# Reshaping the interface of a minibinder against a bacterial nucleotidyl transferase domain protein

The starting design was a 79-residue minibinder that rested its second helix and a sheet of four strands against a bacterial polymerase nucleotidyl transferase domain-containing protein. All structures and outcomes described here are model predictions, untested by experiment.

Target sequence: MNKAIIDEAAAVLKSVLTDEFGDGIELTMFGSAVRGTYDRESDIDILVLLPFEPTTNIEETIFGIAFDIELKYNIVFGLIVYSGRFWNSELAATMPLHRNIEREGARI

Starting binder sequence: MSVEERVRLFLKRAKKYRSYSNAKKKLIEAIKNSELLKTGTLKYKNKTVKYAEFENGKILAVLHSKGERKFFLLPPDDQ

The two are predicted to dock like this:
Amino acid sequence: MNKAIIDEAAAVLKSVLTDEFGDGIELTMFGSAVRGTYDRESDIDILVLLPFEPTTNIEETIFGIAFDIELKYNIVFGLIVYSGRFWNSELAATMPLHRNIEREGARI
Amino acid sequence: MSVEERVRLFLKRAKKYRSYSNAKKKLIEAIKNSELLKTGTLKYKNKTVKYAEFENGKILAVLHSKGERKFFLLPPDDQ
């Protein structure tokens, strides 16, 4: 798996989601893709923060967009979707995942 | 039979079908030596299923449920 291809696919995802949901959306890559420890079986982990509460329909739209990109680039995203409001809450700050992403996440 | 009907029948007849942990492997197999013909969306049991049909006759289908995705690779015509 090529880092340049991963970065390009992530940039396309950011671009398409921004077109769909507006400039308030934030994407952060984390996990093995950022650490450089990914392999053929690894997902490309991305945190998606929305400026509103995600609904089932919104999640389905996000995952549908991701599928088109996954086909084009021969990758699989591991998407985690939250609202920015939740992600910035005191409760979210106690989650191990939150600490990991804040420590080593790479903004897209 | 339409691609959508093939996907619905596969999901219906696979009473105990299981999500395979090898999503990347299924994607690679679907793309291997074949070009994408079309993609589409359908509803199955109130869930959205996206699919891709390839020139080799395979269909890659993805079912999203409760924050997870399950990938299914349907064979060309041996159902």

The sheet covered a target helix. Binder residues K50, A52, L60 and V62 gathered around target F67, while binder H64 and R69 lay against target F63. Salt bridges joined binder K43, K50 and R69 to target E60, D68 and E70, respectively. From the binder's second helix, A23, K24 and L27 met the target loop spanning N74 to V76.

## I31->Q/A52->F

This mutant was predicted to bind far less tightly than the starting design. Binder I31, on the second helix, had grazed target L71 and N74, while A52, on the second strand, had sat against target F67 and L71. No reliable pose emerged. A phenyl ring may have crowded the space that suited alanine, but the polar glutamine could also have contributed. Neither swap was kept.

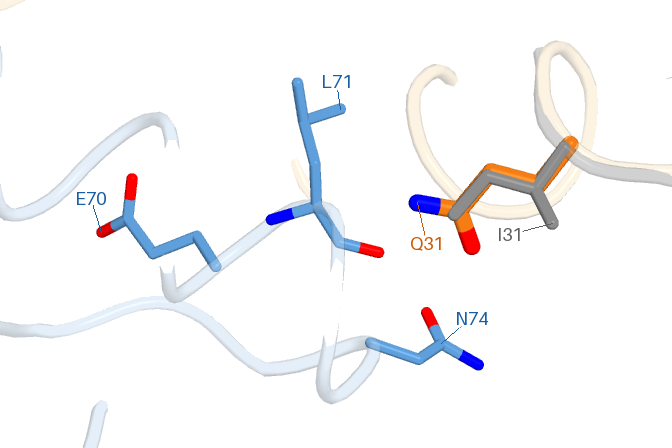
Binder I31->Q overlaid on the earlier pose near target E70, L71 and N74, with the old side chain gray, the new one orange and target residues blue. In every panel, a dashed line is a polar contact in that particular model; the text goes by what most predictions agree on, which may be fewer bonds.

## A52->L/F71->Y

One would expect this mutant to bind far more weakly than the starting design, which stayed in place. Leucine added bulk where binder A52 had met target F67 and L71. Tyrosine added a hydroxyl to binder F71, a fourth-strand residue that had skimmed target F67 and E70. The binding mode was uncertain, though a second setback involving a larger residue 52 suggested limited room there.

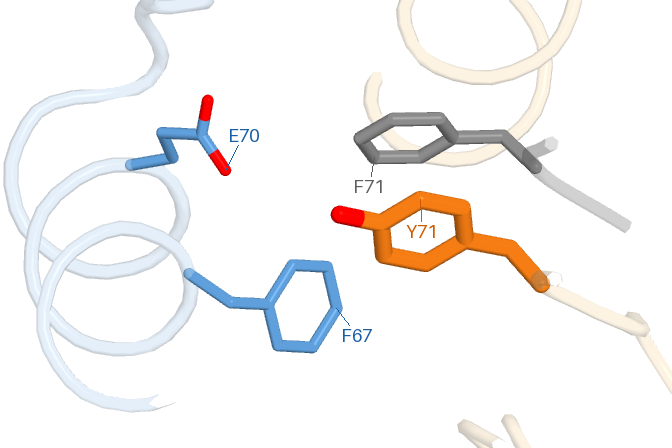
Binder F71->Y beside target F67 and E70.

## A23->G/L27->A

Predicted affinity was about the same as for the starting design. Shortening these helix residues removed binder A23's contact with target V76 and L27's contacts with target E70 and N74. A few other interactions disappeared, including binder K43's salt bridge. In possible compensation, binder K24 paired with target D43, and binder I28 settled against target E41 and V76. The swaps were not carried forward.

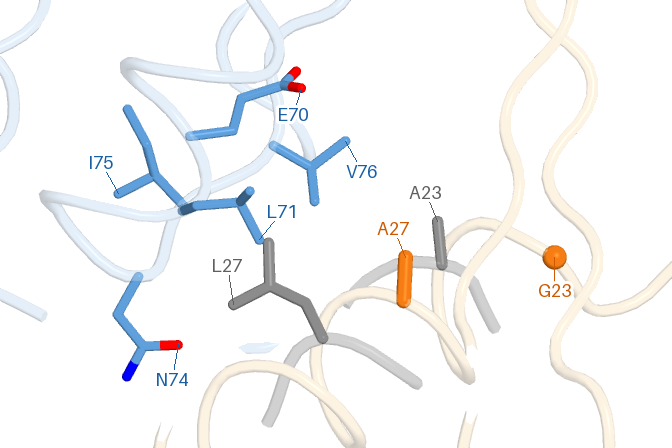
Binder A23->G/L27->A with target E70, L71, N74, I75 and V76.

## L27->F/R69->E

The modelled complex was far weaker than the starting one, and the mutant was dropped. Binder R69, on the fourth strand, had done three jobs: leaning on target F63, pairing with target E70 and hydrogen bonding to the backbone of target F77. Glutamate there would probably repel target E70. Without a dependable pose, however, neither this nor the added bulk at binder position 27 could be established as the cause.

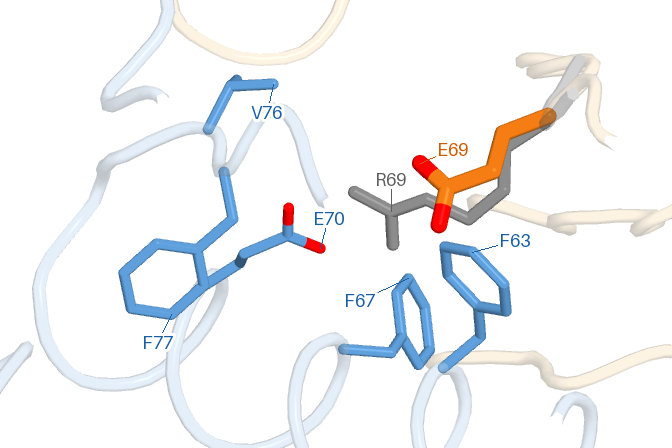
Binder R69->E near target F63, E70 and F77.

## K24->I/L27->W

Much weaker binding than the starting design's was expected of this mutant, which was discarded. Binder K24 had run along target N74, I75 and V76, donating a hydrogen bond to the N74 backbone. Isoleucine's side chain cannot make that bond, and tryptophan may have been too large for binder L27's place beside target E70 and N74. No convincing pose was available to check either idea.

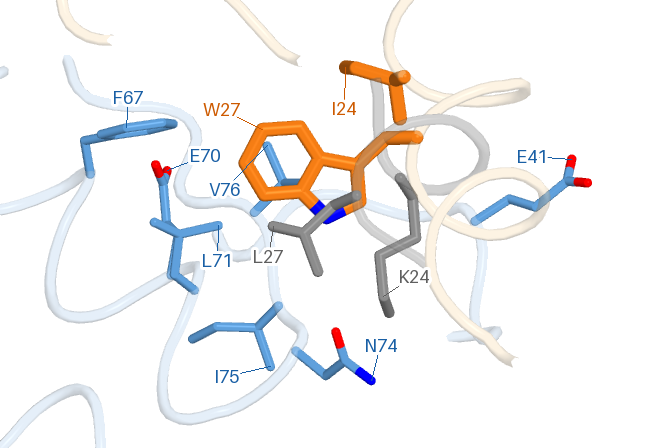
Binder K24->I/L27->W beside target E70, N74, I75 and V76.

## K24->P/Y51->H

Computed affinity declined from the starting design, which remained the best design so far. Proline removed binder K24's amino group and may have distorted the second helix, since it lacks a backbone hydrogen bond donor. Binder Y51, on the second strand, had only brushed target F67. The mutant could not be placed reliably, leaving each swap's share unclear.

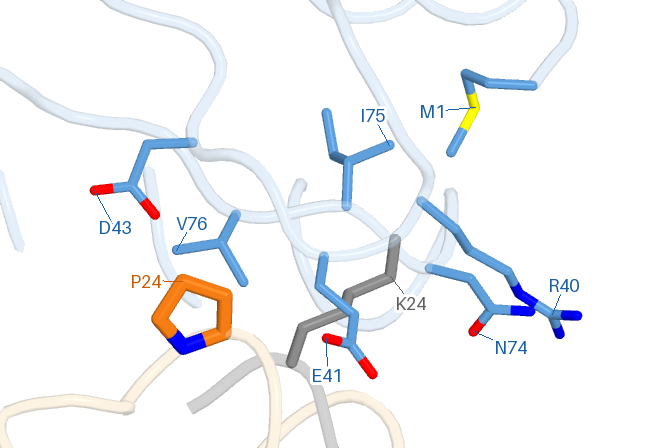
Binder K24->P near target R40, E41, N74, I75 and V76.

## L60->E/R69->M

This mutant was predicted to hold the target far less tightly than the starting design and was set aside. Binder L60, on the third strand, had touched target F67, a hydrophobic neighbor poorly suited to a carboxylate. Methionine could reproduce neither the salt bridge nor the hydrogen bond of binder R69. Either loss was a plausible cause, but the pose was unresolved.

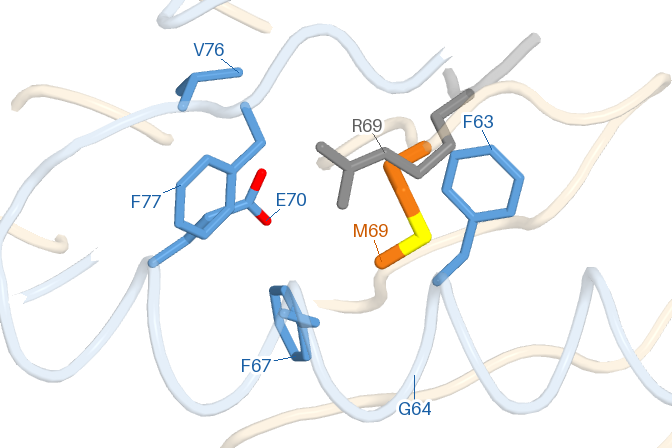
Binder R69->M overlaid on the earlier pose near target F63, F67, E70 and F77.

## K50->L/E68->R

One would expect this mutant to bind more tightly than the starting design. On the second strand, binder L50 kept lysine's contact with target F67 while giving up target G64 and the salt bridge to D68. Binder residue 68, on the fourth strand, made no lasting contact before or after.

The contacts alone did not explain the gain. Leucine may have been cheaper to bury, or arginine may have complemented this acidic target surface from a distance. Both swaps entered the best design so far.

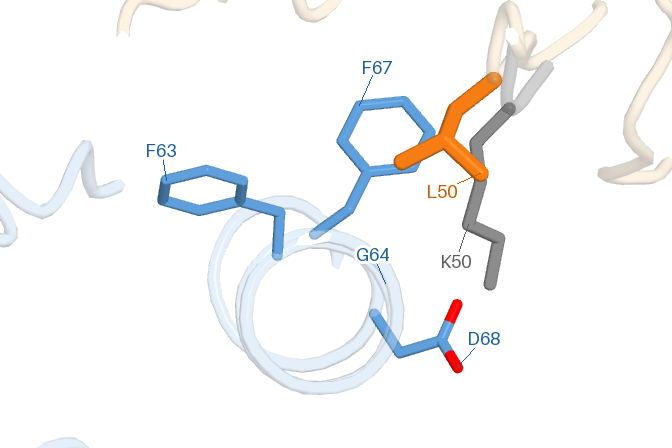
Binder K50->L with target F63, G64, F67 and D68.

## F54->H/R69->Y

Predicted affinity fell far below that of the best design so far, and neither swap survived. Binder F54, on the second strand, had made only glancing contact with target L71. Tyrosine at binder position 69 lacked the charge that had paired with target E70, making it the likelier cause, although no trustworthy pose supported that inference.

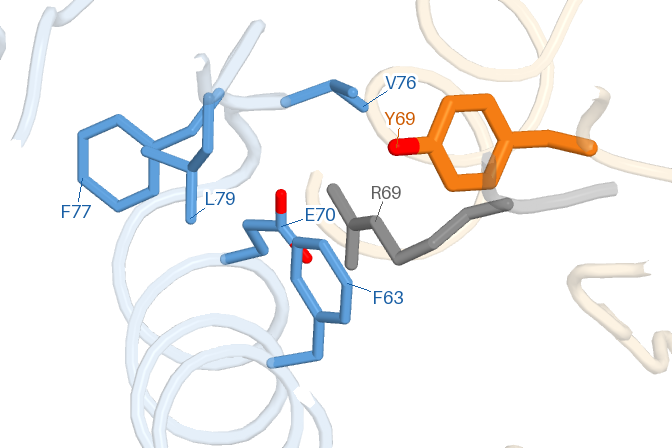
Binder R69->Y overlaid on the earlier pose near target F63, E70, V76, F77 and L79.

## L50->K/H64->V

The modelled complex was less tight than that of the best design so far. Restoring binder K50 recovered the contact with target G64 and the salt bridge to D68. On the third strand, binder V64 retained histidine's contact with target F63 and also reached target E60. These added contacts did not account for the decline, a reminder that an extra salt bridge guarantees nothing. The pair was not adopted.

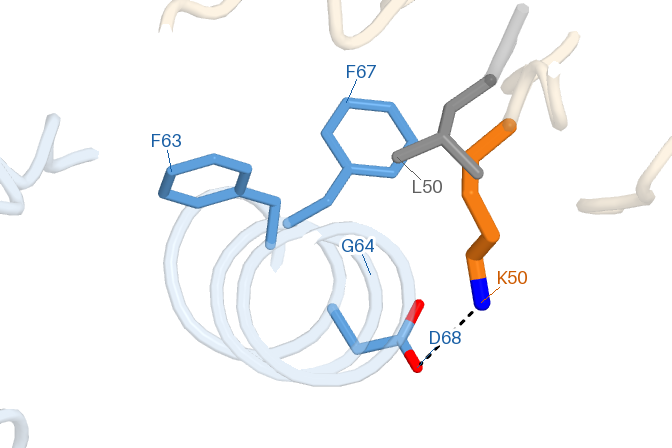
Binder L50->K with target F63, G64, F67 and D68.

## I31->T/L36->I

This mutant was expected to bind about as tightly as the best design so far. Binder T31 hydrogen bonded to target N74, where isoleucine had simply rested, and binder I36, in a loop, met target L71 more fully than leucine had. The new bond may only have repaid the cost of displacing water. The swaps were left behind.

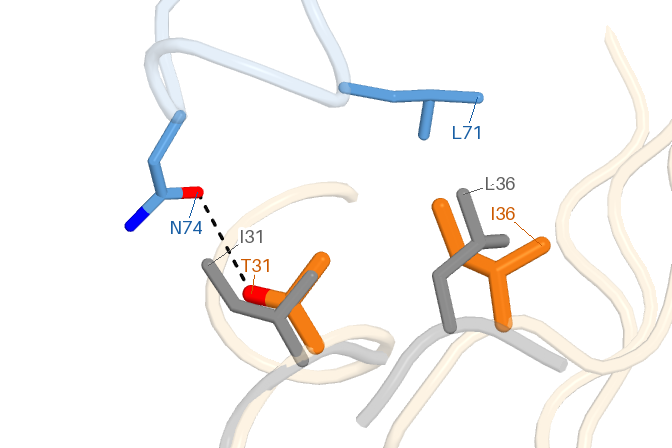
Binder I31->T/L36->I beside target L71 and N74.

## T48->F/H64->V

Computed affinity improved over the best design so far. Binder T48, on the second strand, had hydrogen bonded to target E60. Phenylalanine instead spread across target T56, E59, E60 and F63, while binder V64 maintained contact with target F63. A ring can cover the carbon portions of polar side chains, so broader burial was a plausible explanation, perhaps with the smaller valine making room. Both swaps were carried forward.

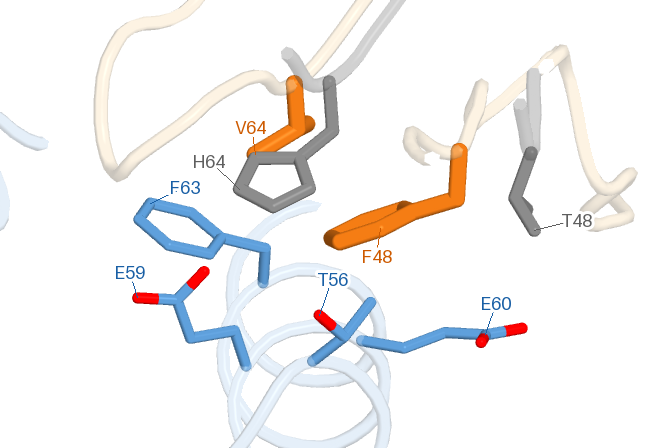
Binder T48->F/H64->V with target T56, E59, E60 and F63.

## K43->R/F71->Y

This mutant was predicted to bind less tightly than the best design so far. Binder R43, on the first strand, preserved the salt bridge to target E60 and added a hydrogen bond to target N57. Binder Y71 bonded to target E70, whereas phenylalanine had just grazed target V76. Meanwhile, binder K24 lost touch with target I75. That loss, or the cost of burying polar groups, may have outweighed the new bonds. Neither swap was retained.

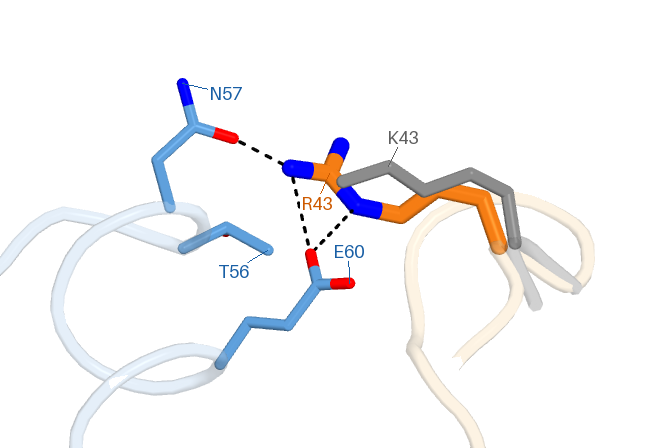
Binder K43->R beside target T56, N57 and E60.

## L50->K/V62->M

One would expect tighter binding from this mutant than from the best design so far. Binder L50 had touched target F63, G64 and F67. Lysine kept the latter two, hydrogen bonded to the G64 backbone and paired with target D68. On the third strand, binder M62 spanned target F63 and F67, where valine had reached only F67.

Elsewhere, binder F71 gained contact with target F67, while binder K24 left target N74 and binder F48 left target T56 and E59. Since restoring lysine had earlier accompanied a decline, methionine or the changed surroundings probably mattered. The mutant became the best design so far.

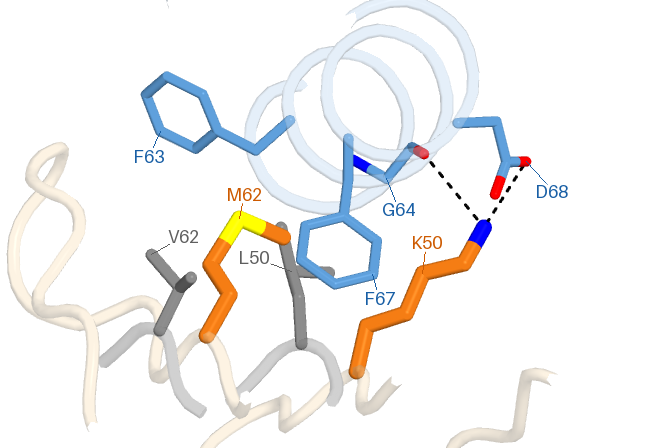
Binder L50->K/V62->M with target F63, G64, F67 and D68.

## L27->N/R69->Q

Predicted affinity dropped steeply from the best design so far. Binder L27 had nestled against target E70, L71 and V76, but asparagine found no stable partner. Binder Q69 still touched target F63, without arginine's links to target E70 and F77. The pose shifted, and binder K24 took over those links while leaving the backbone of target R40. This rearrangement apparently could not make up for the losses, and the mutant was dropped.

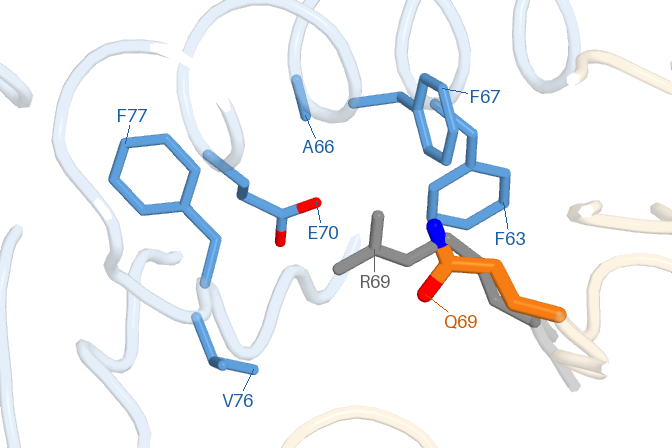
Binder R69->Q near target F63, E70 and F77.

## Y51->F/R69->A

The modelled complex was weaker than that of the best design so far, so the swaps were not kept. Binder residue 51 skimmed target F67 with either ring. Binder A69 still met target F63 but lost the polar links to target E70 and F77, and binder K24 lost its bond to the backbone of target R40. Removing arginine was therefore the likelier cause.

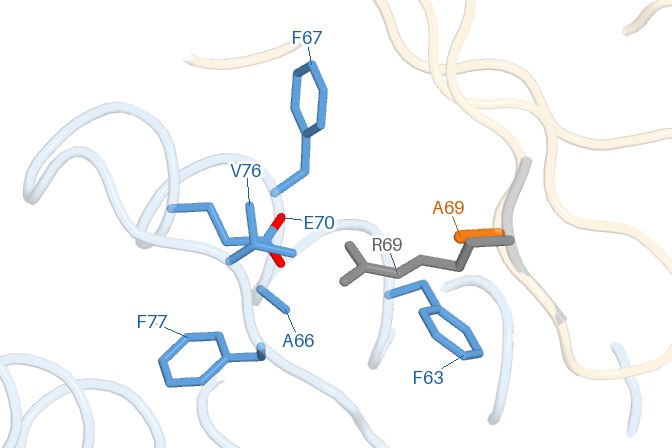
Binder R69->A near target F63, E70 and F77.

## The final design

The overall best design carried T48->F/V62->M/H64->V/E68->R, with binder position 50 back at its original lysine. It was predicted to bind far better than the start, through a confidently modelled interface.

Final binder sequence: MSVEERVRLFLKRAKKYRSYSNAKKKLIEAIKNSELLKTGTLKYKNKFVKYAEFENGKILAMLVSKGRRKFFLLPPDDQ

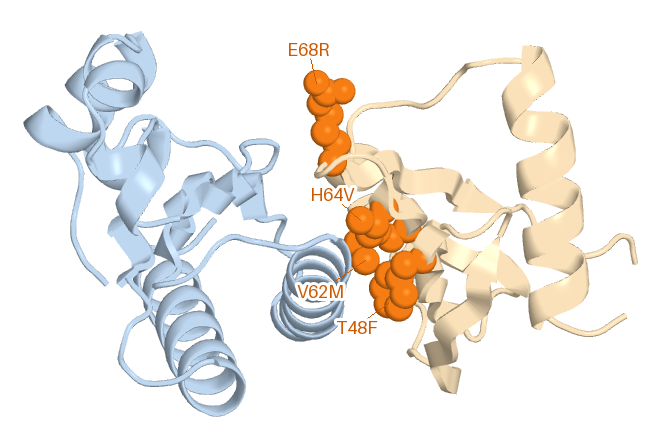
The final complex, with the target pale blue, the binder pale orange and side chains that differ from the start as orange spheres.

## What this target wants from a binder

The predictions favored hydrophobic cover for target F63 and F67, supplied by binder A52, L60, M62, V64 and F71, with an aromatic F48 beside target E60. Binder position 50 accommodated leucine or lysine, depending on the accompanying swaps. On the binder's helix, K24 bonded to target backbone, while the modest nonpolar side chains of A23, L27 and I31 lined the target's N74 to V76 loop.

The most consistent preference was for arginine at binder position 69, linking target F63, E70 and F77. Every mutant that replaced it had weaker predicted binding, although each carried a second swap. With the same caveat, the predictions argued against bulk at binder position 52, aromatic rings at 27, an acid at 60 and loss of lysine at 24. Extra hydrogen bonds alone were no reliable route to improvement, and the favored design extended its nonpolar contacts while keeping its charged anchors.